User: How does an antibody grip a surface where acidic side chains, which are costly to strip of water, lie beside small nonpolar patches? My target is a PTS family porter from the Terrabacteria group, and my binder is an antibody Fv.

Target: MKRVEHILAALGGVDNVVSIEPCVTRLRCQVRNCEQVDEQALRRAGVHGVTVQGQSVQVIVGPDADLLASDLEDLWGEDHET

Starting design: VH: QVQLQESGPGLVKPSETLSLTCTVSGFSVSSIALHWVRQAPGKGLEWLGVITNVGTTYYNTPFTSRLTISVDTSKNQFSLKLSSVTAADTAVYYCARLSDDDDDHWGQGTLVTVSS VL: EIVLTQSPDFQSVTPKEKVTITCRASQSVTQLLHWYQQKPDQSPKLLIKHASTLVSGIPSRFSGSGSGTDFTLTINSLEAEDAATYYCQQGADFPMTFGQGTKLEIK

A model of the two together, with the target as the first chain:
């Protein structure tokens, strides 16, 4: 399973994710239920830092944040279509 | 068989624009973030900037007004332009793929001398 | 900008001895701190990724430790081929930055 699939699952899956935006070395995510966010799973997926504040989740992913965001949006968008 | 190779003039006159190209193979130039790093003779490594897979650029602070990094997907190349050069810009210039998930890939480096 | 300060700048070392190089970051880089070796006229070579992960093909005498702001590269039993300049580098924020370098020579 690719790193992005592990990250998406650790955020609670496609049904739990509202948005994902890259910023420098971070992903800024909005989730529906913060209790579905598995911080340990994020760290196992290679995330270097996690901050959860309400429904806002920021993860430090390093220099390829734009690539990870692109890949996550492809996975999330495919399953999130109405 | 990932490879990166720098090319360009080895001599540039002061006040002119230094222009370098990195030709990549084994992957698409638009598939991952790509970096420029330089090293003045006898000095340490200095990160210049990055262009991401979506075309976003980040430049090191001293270079924000002089540096442009761009991509040519049709040639599988990315480039560096540094305007208004002085002798302080004399260095070996490296292009590199510095991925969090993978090994590093560096070009062999090319020396650019700024001299009259 | 995150400044990385290495210590020492230079060290002359007898083969088989243990070498320790430190890197201090001006603010936390989490574990996004990497160690490079560079020999004259060569590109930098990655040794240690994420503070402590040994890169495939690098001899086990190299190790790294630390997190946050204080990091250490250790060469447990120095070999003659380890004479080089060593750099720490952070990938936690842009601009990416390198330490000033530590040159190791053999006595």
């Amino acid at each position: 399973m690719k790193r992005v699939e592990h990250i998406l699952a650790a955020l609670g899956g496609v049904d739990n994710v509202v948005s994902i935006e890259p910023c420098v070395t971070r992903l800024r995510c909005q989730v529906r239920n913060c209790e579905q966010v598995d911080e340990q799973a994020l760290r196992r997926a290679g995330v270097h830092g996690v901050t959860v504040q309400g429904q806002s989740v920021q993860v430090i992913v390093g220099p390829d944040a734009d690539l990870l965001a692109s890949d996550l949006e492809d996975l999330w968008g495919e399953d999130h279509e109405t | 068989q990932v490879q990166l190779q720098e090319s360009g003039p080895g001599l540039v006159k002061p006040s002119e624009t230094l222009s370098l190209t990195c030709t990549v193979s084994g992957f698409s130039v638009s598939s991952i973030a790509l970096h420029w790093v330089r090293q003045a003779p006898g000095k340490g490594l200095e990160w210049l900037g990055v262009i991401t897979n979506v075309g976003t650029t980040y430049y090191n602070t001293p270079f924000t007004s002089r540096l442009t990094i761009s991509v040519d997907t049709s040639k599988n190349q990315f480039s560096l332009k540094l305007s208004s050069v002085t002798a302080a810009d004399t260095a070996v210039y490296y292009c590199a793929r510095l991925s969090d998930d993978d090994d590093d890939h560096w070009g062999q480096g090319t020396l650019v001398t700024v001299s009259s | 900008e995150i400044v990385l300060t290495q210590s020492p700048d230079f060290q002359s070392v007898t083969p088989k001895e243990k070498v320790t190089i430190t890197c201090r970051a001006s603010q936390s880089v989490t574990q996004l701190l990497h160690w490079y070796q560079q020999k004259p006229d060569q590109s930098p070579k990655l040794l240690i990724k994420h503070a402590s992960t040994l890169v495939s093909g690098i001899p086990s005498r190299f190790s790294g430790s630390g997190s946050g702001t204080d990091f250490t590269l250790t060469i447990n039993s120095l070999e003659a081929e380890d004479a080089a300049t060593y750099y720490c580098q952070q990938g936690a924020d842009f601009p990416m930055t390198f330490g000033q370098g530590t040159k190791l020579e053999i006595k």

Reply: It has to provide polar partners while covering those patches. In the starting model, heavy-chain CDR-H2 meets the target helix bearing Asp66, Leu67 and Ser70, while CDR-H3 reaches target Arg3, His48 and Asp64. The light chain covers target Val24, Thr25, His48 and Pro63. Every structure and binding outcome here is computed rather than measured. Numbering runs sequentially along each chain, with no antibody scheme.

User: Do heavy-chain S99R and light-chain F94V together reduce affinity?

Reply: Yes, predicted affinity falls, so the start remains the working design. Heavy-chain Ser99 hydrogen-bonds to target Asp64, and light-chain Phe94 rests against target Val24, Thr25 and Pro63. Valine probably covers less of that patch, but the variant has no reliable pose and neither mutation is isolated.

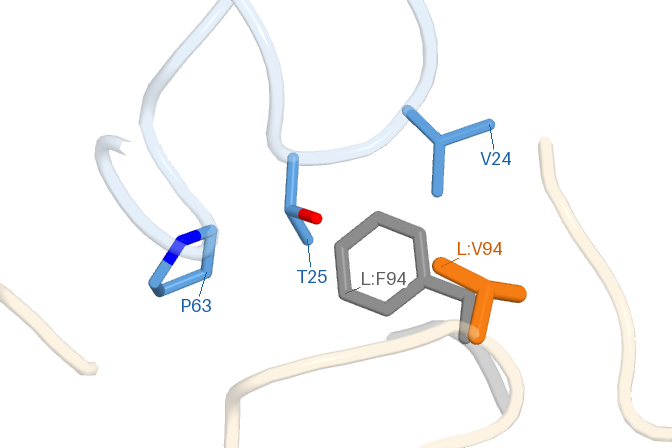
Light-chain F94V overlaid on the earlier pose near target Val24, Thr25 and Pro63, with the old side chain gray, the new one orange and target residues blue. The close-ups each come from a single predicted structure, whose polar contacts are dashed; the text counts only contacts that most of the models share.

User: How would you describe the impact of light-chain Q31D?

Reply: Negligible, by prediction, so it is not kept. Aspartate preserves the hydrogen bond from CDR-L1 to target His48 but lacks glutamine's packing against the ring. Heavy-chain Asp100 also stops packing there.

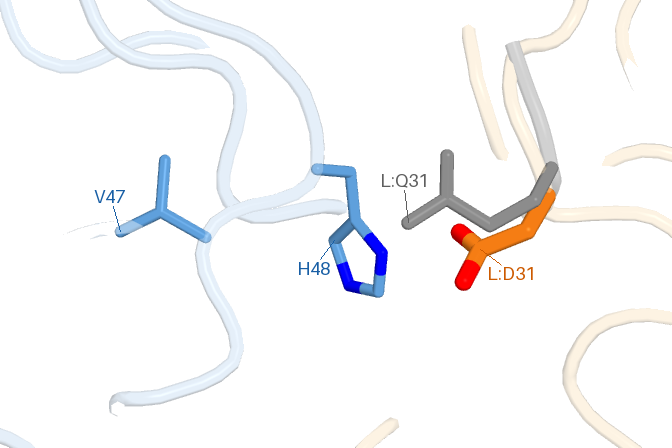
Light-chain Q31D beside target Val47 and His48.

User: Is binding lower or higher after heavy-chain N53H with light-chain Q31H and H50T?

Reply: Far lower in the prediction. Heavy-chain Asn53 lies against target Asp66 and Leu67, hydrogen-bonding to the Leu67 backbone and to Ser70. Light-chain Gln31 and His50 both contact target His48. This step therefore alters both ends of the site, and without a trustworthy pose the blame cannot be divided.

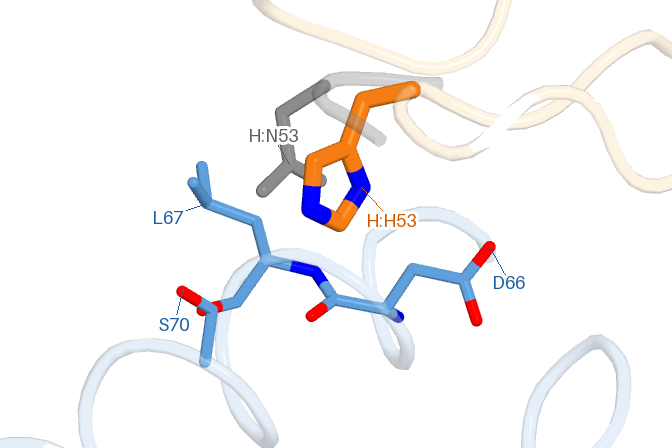
Heavy-chain N53H near target Asp66, Leu67 and Ser70.

User: Does heavy-chain N53S alone strengthen the hold on the target?

Reply: No, predicted binding gets much weaker, and the complex cannot be placed with confidence. Serine is polar but shorter than asparagine, which suggests that the hydrogen bonds to the target helix depend on the amide's reach and geometry.

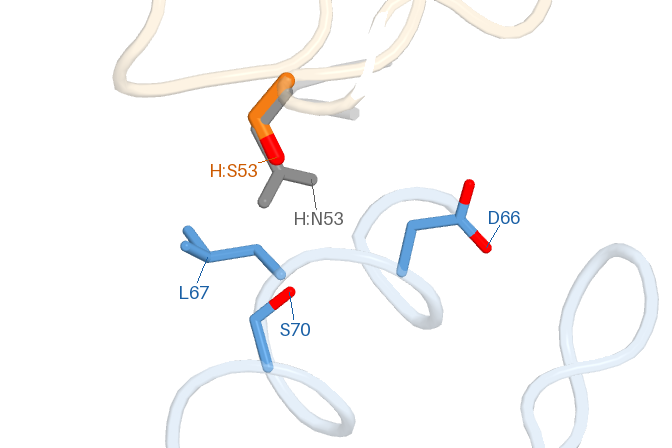
Heavy-chain N53S overlaid on the earlier pose, with target Asp66, Leu67 and Ser70.

User: Is the binder improved by heavy-chain T56R?

Reply: It appears so: predicted binding improves, and the mutation enters the working design. In CDR-H2, threonine's hydrogen bond to target Asp66 becomes a salt bridge from arginine. A positive partner plausibly compensates that carboxylate better for the water it loses.

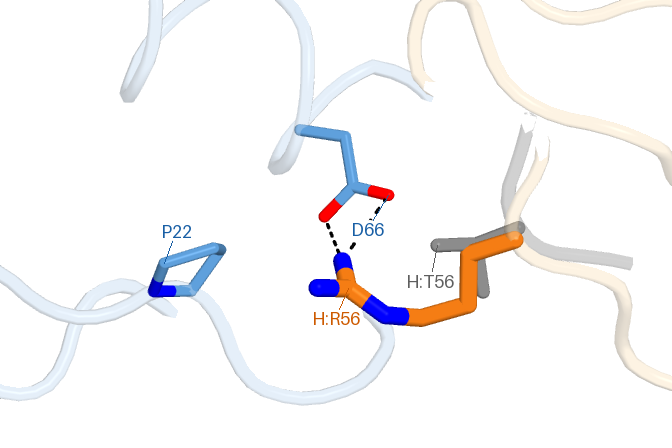
Heavy-chain T56R with target Pro22 and Asp66.

User: Does adding heavy-chain T52K and S99R reduce affinity?

Reply: Yes, computed affinity drops sharply. Heavy-chain Thr52 fits against target Asp66 and hydrogen-bonds to it, while heavy-chain Ser99 bonds to target Asp64. Positive charges look suitable here, but these long side chains may not fit where short hydroxyl groups do. No dependable pose is available to confirm that.

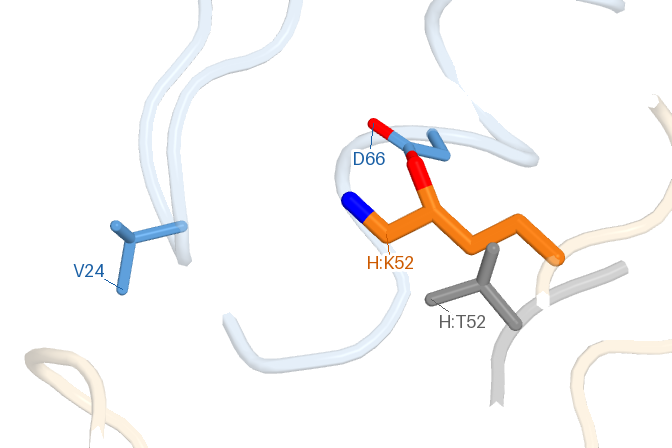
Heavy-chain T52K near target Val24 and Asp66.

User: What impact do heavy-chain S99E and light-chain A92L have?

Reply: A negative one, the prediction says. The leucine keeps a backbone hydrogen bond to target Thr25 and adds packing on target Ile60, but light-chain Phe94 loses its contact with Thr25. The glutamate only grazes target Asp64, giving up serine's hydrogen bond. That loss, with like charges nearby, may outweigh the added packing.

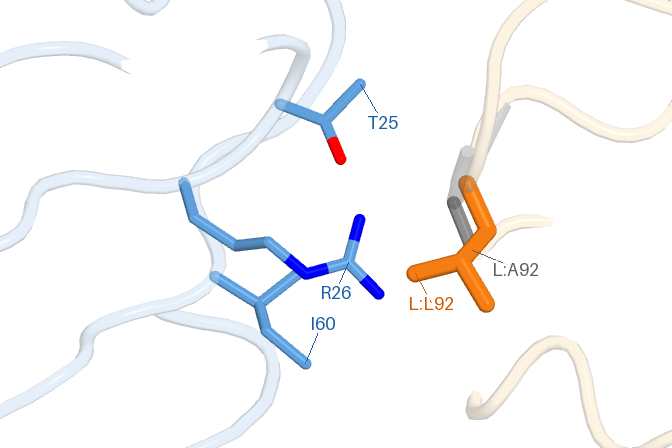
Light-chain A92L with target Thr25, Arg26 and Ile60.

User: Is binding lower or higher with heavy-chain A33F?

Reply: Much lower, as modelled. This CDR-H1 alanine makes only glancing contact with target Pro63 and Asp64. The variant's arrangement is uncertain, but a reasonable inference is that there is too little room for a phenyl ring.

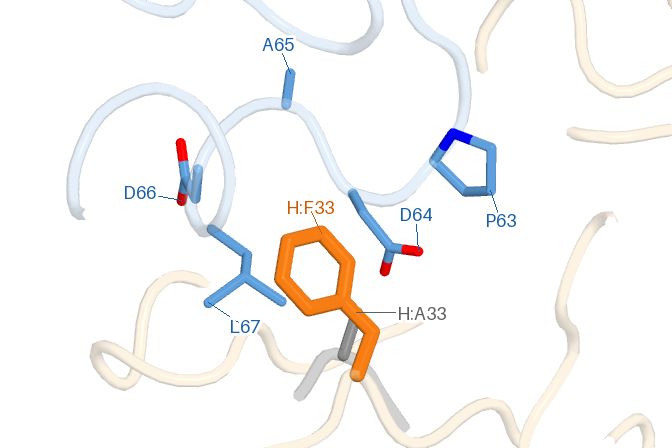
Heavy-chain A33F overlaid on the earlier pose, beside target Pro63 through Leu67.

User: Does light-chain L32D strengthen binding?

Reply: No, binding is predicted to weaken greatly, and no clear pose emerges. Light-chain Leu32 leans on target His48. Aspartate removes that nonpolar surface and probably puts a charge where it is poorly solvated.

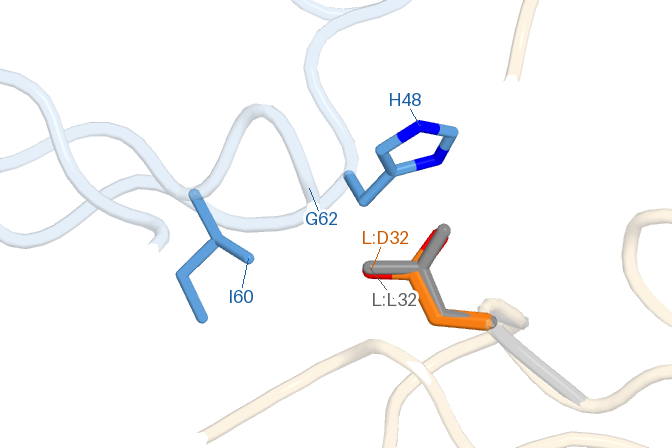
Light-chain L32D overlaid on the earlier pose, with target His48, Ile60 and Gly62.

User: Is the binder improved by heavy-chain S31W with light-chain L32N and D93T?

Reply: It appears not; predicted binding is far worse, with no settled pose. Heavy-chain Ser31 only brushes target Leu67, as light-chain Asp93 does target Val24 and Thr25. The firmest contact at stake is again light-chain Leu32 on target His48. The result fits a need for nonpolar packing there, though the other mutations could contribute.

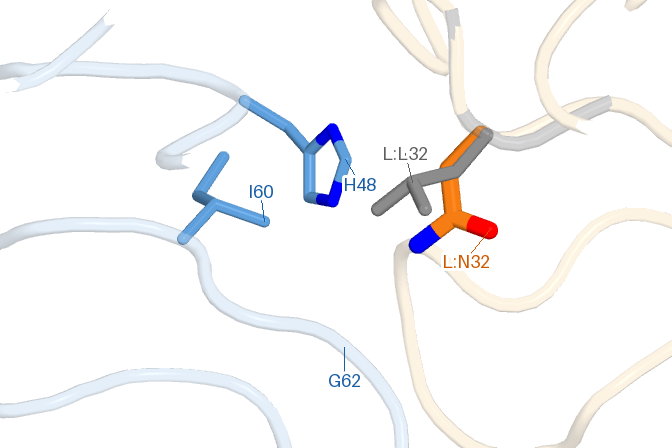
Light-chain L32N overlaid on the earlier pose, with target His48, Ile60 and Gly62.

User: Does heavy-chain V54S with light-chain T30Y and G91Q reduce affinity?

Reply: No, it raises predicted affinity, and all three join the working design. Serine hydrogen-bonds to target Asp66, where valine simply rests against it. Tyrosine reaches target Gly49 and Ile60, whereas threonine contacts His48. Glutamine settles against target Pro63, which glycine hardly reaches. Broader coverage and a new polar partner may both help, but no single mutation can take the credit.

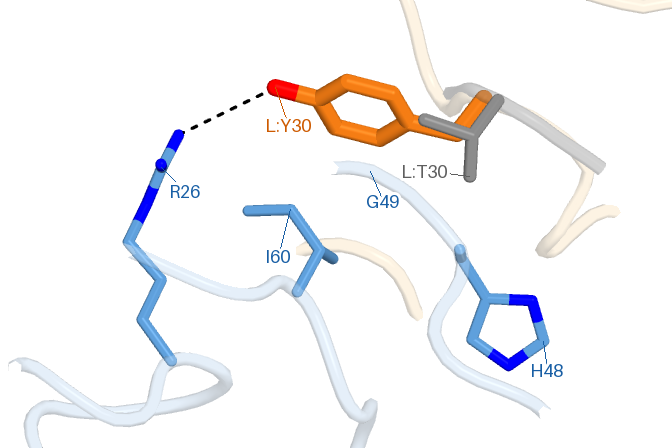
Light-chain T30Y with target Arg26, His48, Gly49 and Ile60.

User: How would you describe the effect of heavy-chain N53F and S54N with light-chain Y30L?

Reply: Strongly negative, by prediction. Phenylalanine cannot make heavy-chain Asn53's side-chain hydrogen bonds to the target helix. Heavy-chain Ser54's bond to target Asp66 and light-chain Tyr30's cover of target Gly49 and Ile60 are also at risk, although the new contacts cannot be modelled reliably.

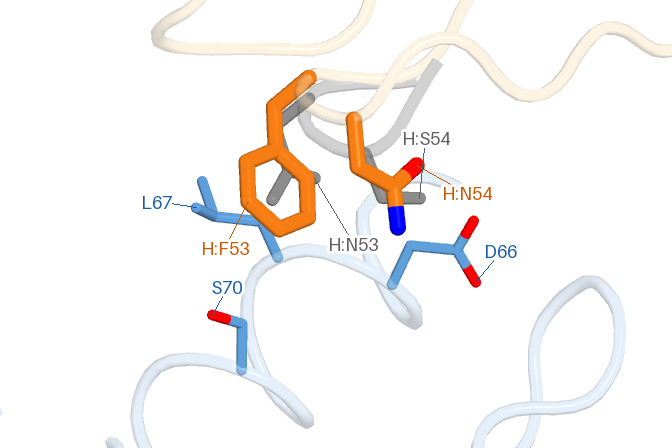
Heavy-chain N53F and S54N near target Asp66, Leu67 and Ser70.

User: Is binding lower or higher after heavy-chain N53S and S99D with light-chain Q91E?

Reply: It is expected to be far lower, and the pose is unresolved. Heavy-chain N53S is already damaging alone. The other mutations put acids in place of the serine bonded to target Asp64 and the glutamine on target Pro63, which may add repulsion.

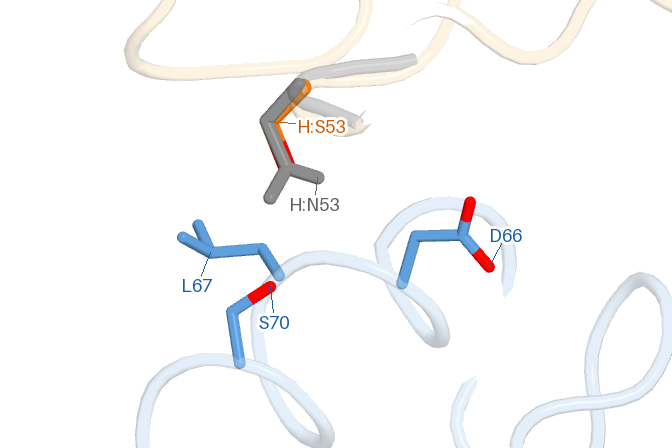
Heavy-chain N53S overlaid on the earlier pose, near target Asp66, Leu67 and Ser70.

User: Do heavy-chain S31A and D100P with light-chain M96E strengthen the hold?

Reply: No, modelled binding gets weaker. Heavy-chain Asp100 forms a salt bridge with target Arg3, touches and hydrogen-bonds to target His48, and bonds through its backbone to target Asp64. Proline, lacking both the charge and a backbone NH, offers only packing on target Pro63. The glutamate largely gives up methionine's contact with Pro63, while the alanine, like serine, just skims target Leu67.

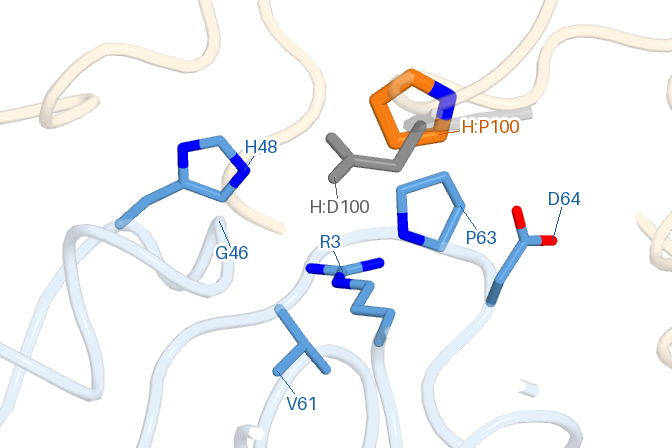
Heavy-chain D100P with target Arg3, His48, Pro63 and Asp64.

User: Is the binder improved by light-chain Q91F?

Reply: It appears not; predicted binding worsens a great deal. Phenylalanine sits against target Pro63 as glutamine does, and heavy-chain Arg56 even gains a hydrogen bond to the target Pro22 backbone. The contacts do not explain this loss.

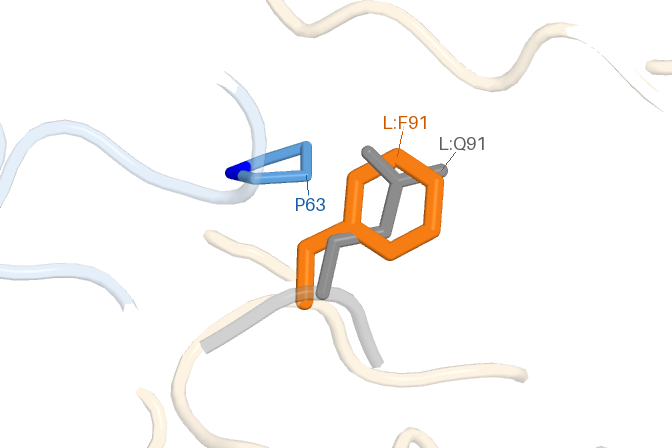
Light-chain Q91F beside target Pro63.

User: Does heavy-chain A33L with light-chain T53Q and D93E reduce affinity?

Reply: Yes, by a large predicted margin. The leucine and glutamate barely reach the target, and light-chain position 53 has no stable contact before or after. The losses appear elsewhere: heavy-chain Asn53's packing and Ser54's hydrogen bond at target Asp66, and heavy-chain Asp100's packing on target His48. Extra bulk at heavy-chain position 33 may shift neighboring loops, which would also fit A33F.

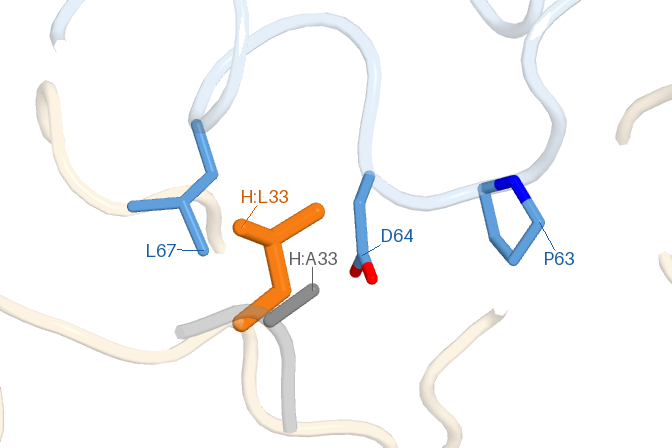
Heavy-chain A33L near target Pro63, Asp64 and Leu67.

User: What is the impact of heavy-chain S54K with light-chain Q31D?

Reply: Positive, according to the prediction, and both enter the working design. Lysine trades serine's hydrogen bond for packing along target Asp66 and a salt bridge to target Glu73. Aspartate hydrogen-bonds to target His48, where light-chain Gln31 by now has no lasting contact. Since Q31D alone is about neutral in the starting design, lysine is the likelier contributor, but the background differs and this step does not separate them.

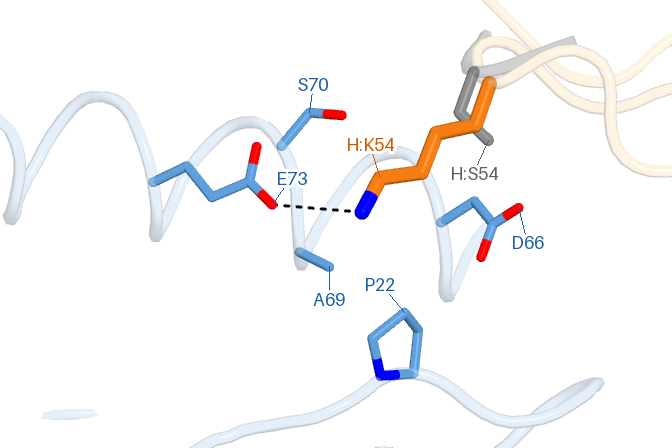
Heavy-chain S54K with target Asp66, Ala69, Ser70 and Glu73.

User: Is binding lower or higher after heavy-chain S31M, I32E and Y58H?

Reply: Far lower, as computed. Heavy-chain Tyr58 lies against target Val24 and hydrogen-bonds to its backbone, and histidine does neither. The methionine and glutamate only graze target Leu67. Heavy-chain Ser99 loses its bond to target Asp64, and light-chain Phe94 its contact with target Thr25. New packing by light-chain Asp31 on target His48 and light-chain Leu32 on target Gly62 apparently cannot compensate.

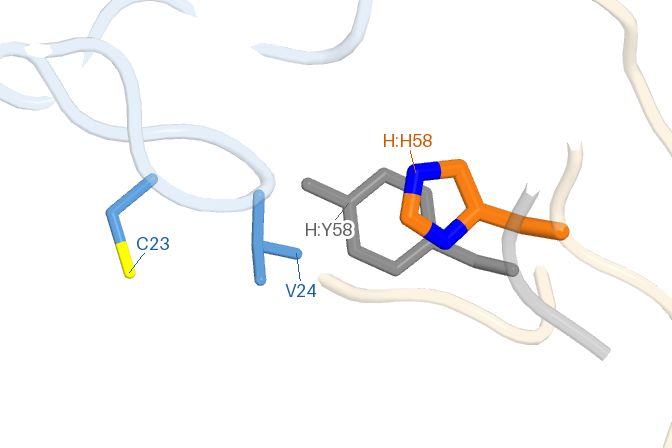
Heavy-chain Y58H beside target Cys23 and Val24.

User: Which design comes out best overall?

Reply: The one carrying heavy-chain V54K and T56R with light-chain T30Y, Q31D and G91Q. It is predicted to bind far better than the start, and its interface is modelled with confidence.

Final design: VH: QVQLQESGPGLVKPSETLSLTCTVSGFSVSSIALHWVRQAPGKGLEWLGVITNKGRTYYNTPFTSRLTISVDTSKNQFSLKLSSVTAADTAVYYCARLSDDDDDHWGQGTLVTVSS VL: EIVLTQSPDFQSVTPKEKVTITCRASQSVYDLLHWYQQKPDQSPKLLIKHASTLVSGIPSRFSGSGSGTDFTLTINSLEAEDAATYYCQQQADFPMTFGQGTKLEIK

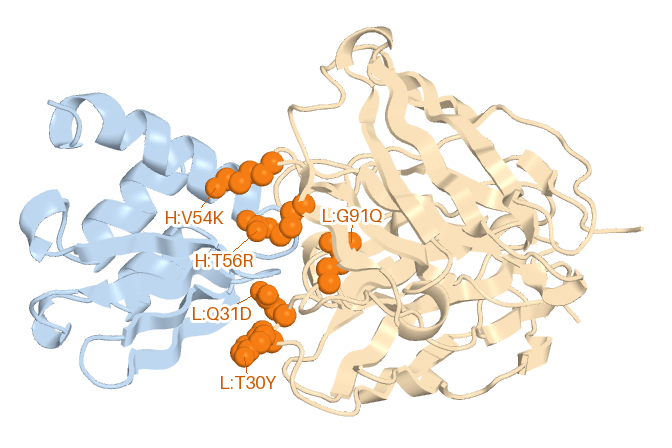
The whole final complex, with the target pale blue, the binder pale orange and side chains that differ from the start as orange spheres.

User: What does this target want from a binder?

Reply: At the target's acidic helix, the predictions favor compact polar residues supported by long positive ones. Heavy-chain Thr52 and Asn53 supply hydrogen bonds, while heavy-chain Arg56 and Lys54 pair with target Asp66 and Glu73, respectively. In CDR-H3, they favor keeping heavy-chain Ser99 at target Asp64 and heavy-chain Asp100 at target Arg3 and His48.

Elsewhere they favor well-fitted packing. Heavy-chain Tyr58 and light-chain Gln91, Phe94 and Met96 cover the target patch of Val24, Thr25 and Pro63. Light-chain Tyr30, Leu32 and His50 surround target His48, with light-chain Asp31 adding a hydrogen bond and the tyrosine extending to target Ile60.

The clearest warnings come from single mutations: avoid shortening heavy-chain Asn53 to serine, making light-chain Leu32 acidic, or placing phenylalanine at heavy-chain position 33 or light-chain position 91. Charged replacements at heavy-chain positions 52 and 99 also fare poorly, though always alongside other mutations. Positive charge is predicted to help where it seems to have room to reach an acid while leaving the existing hydrogen bonds of its neighbors in place.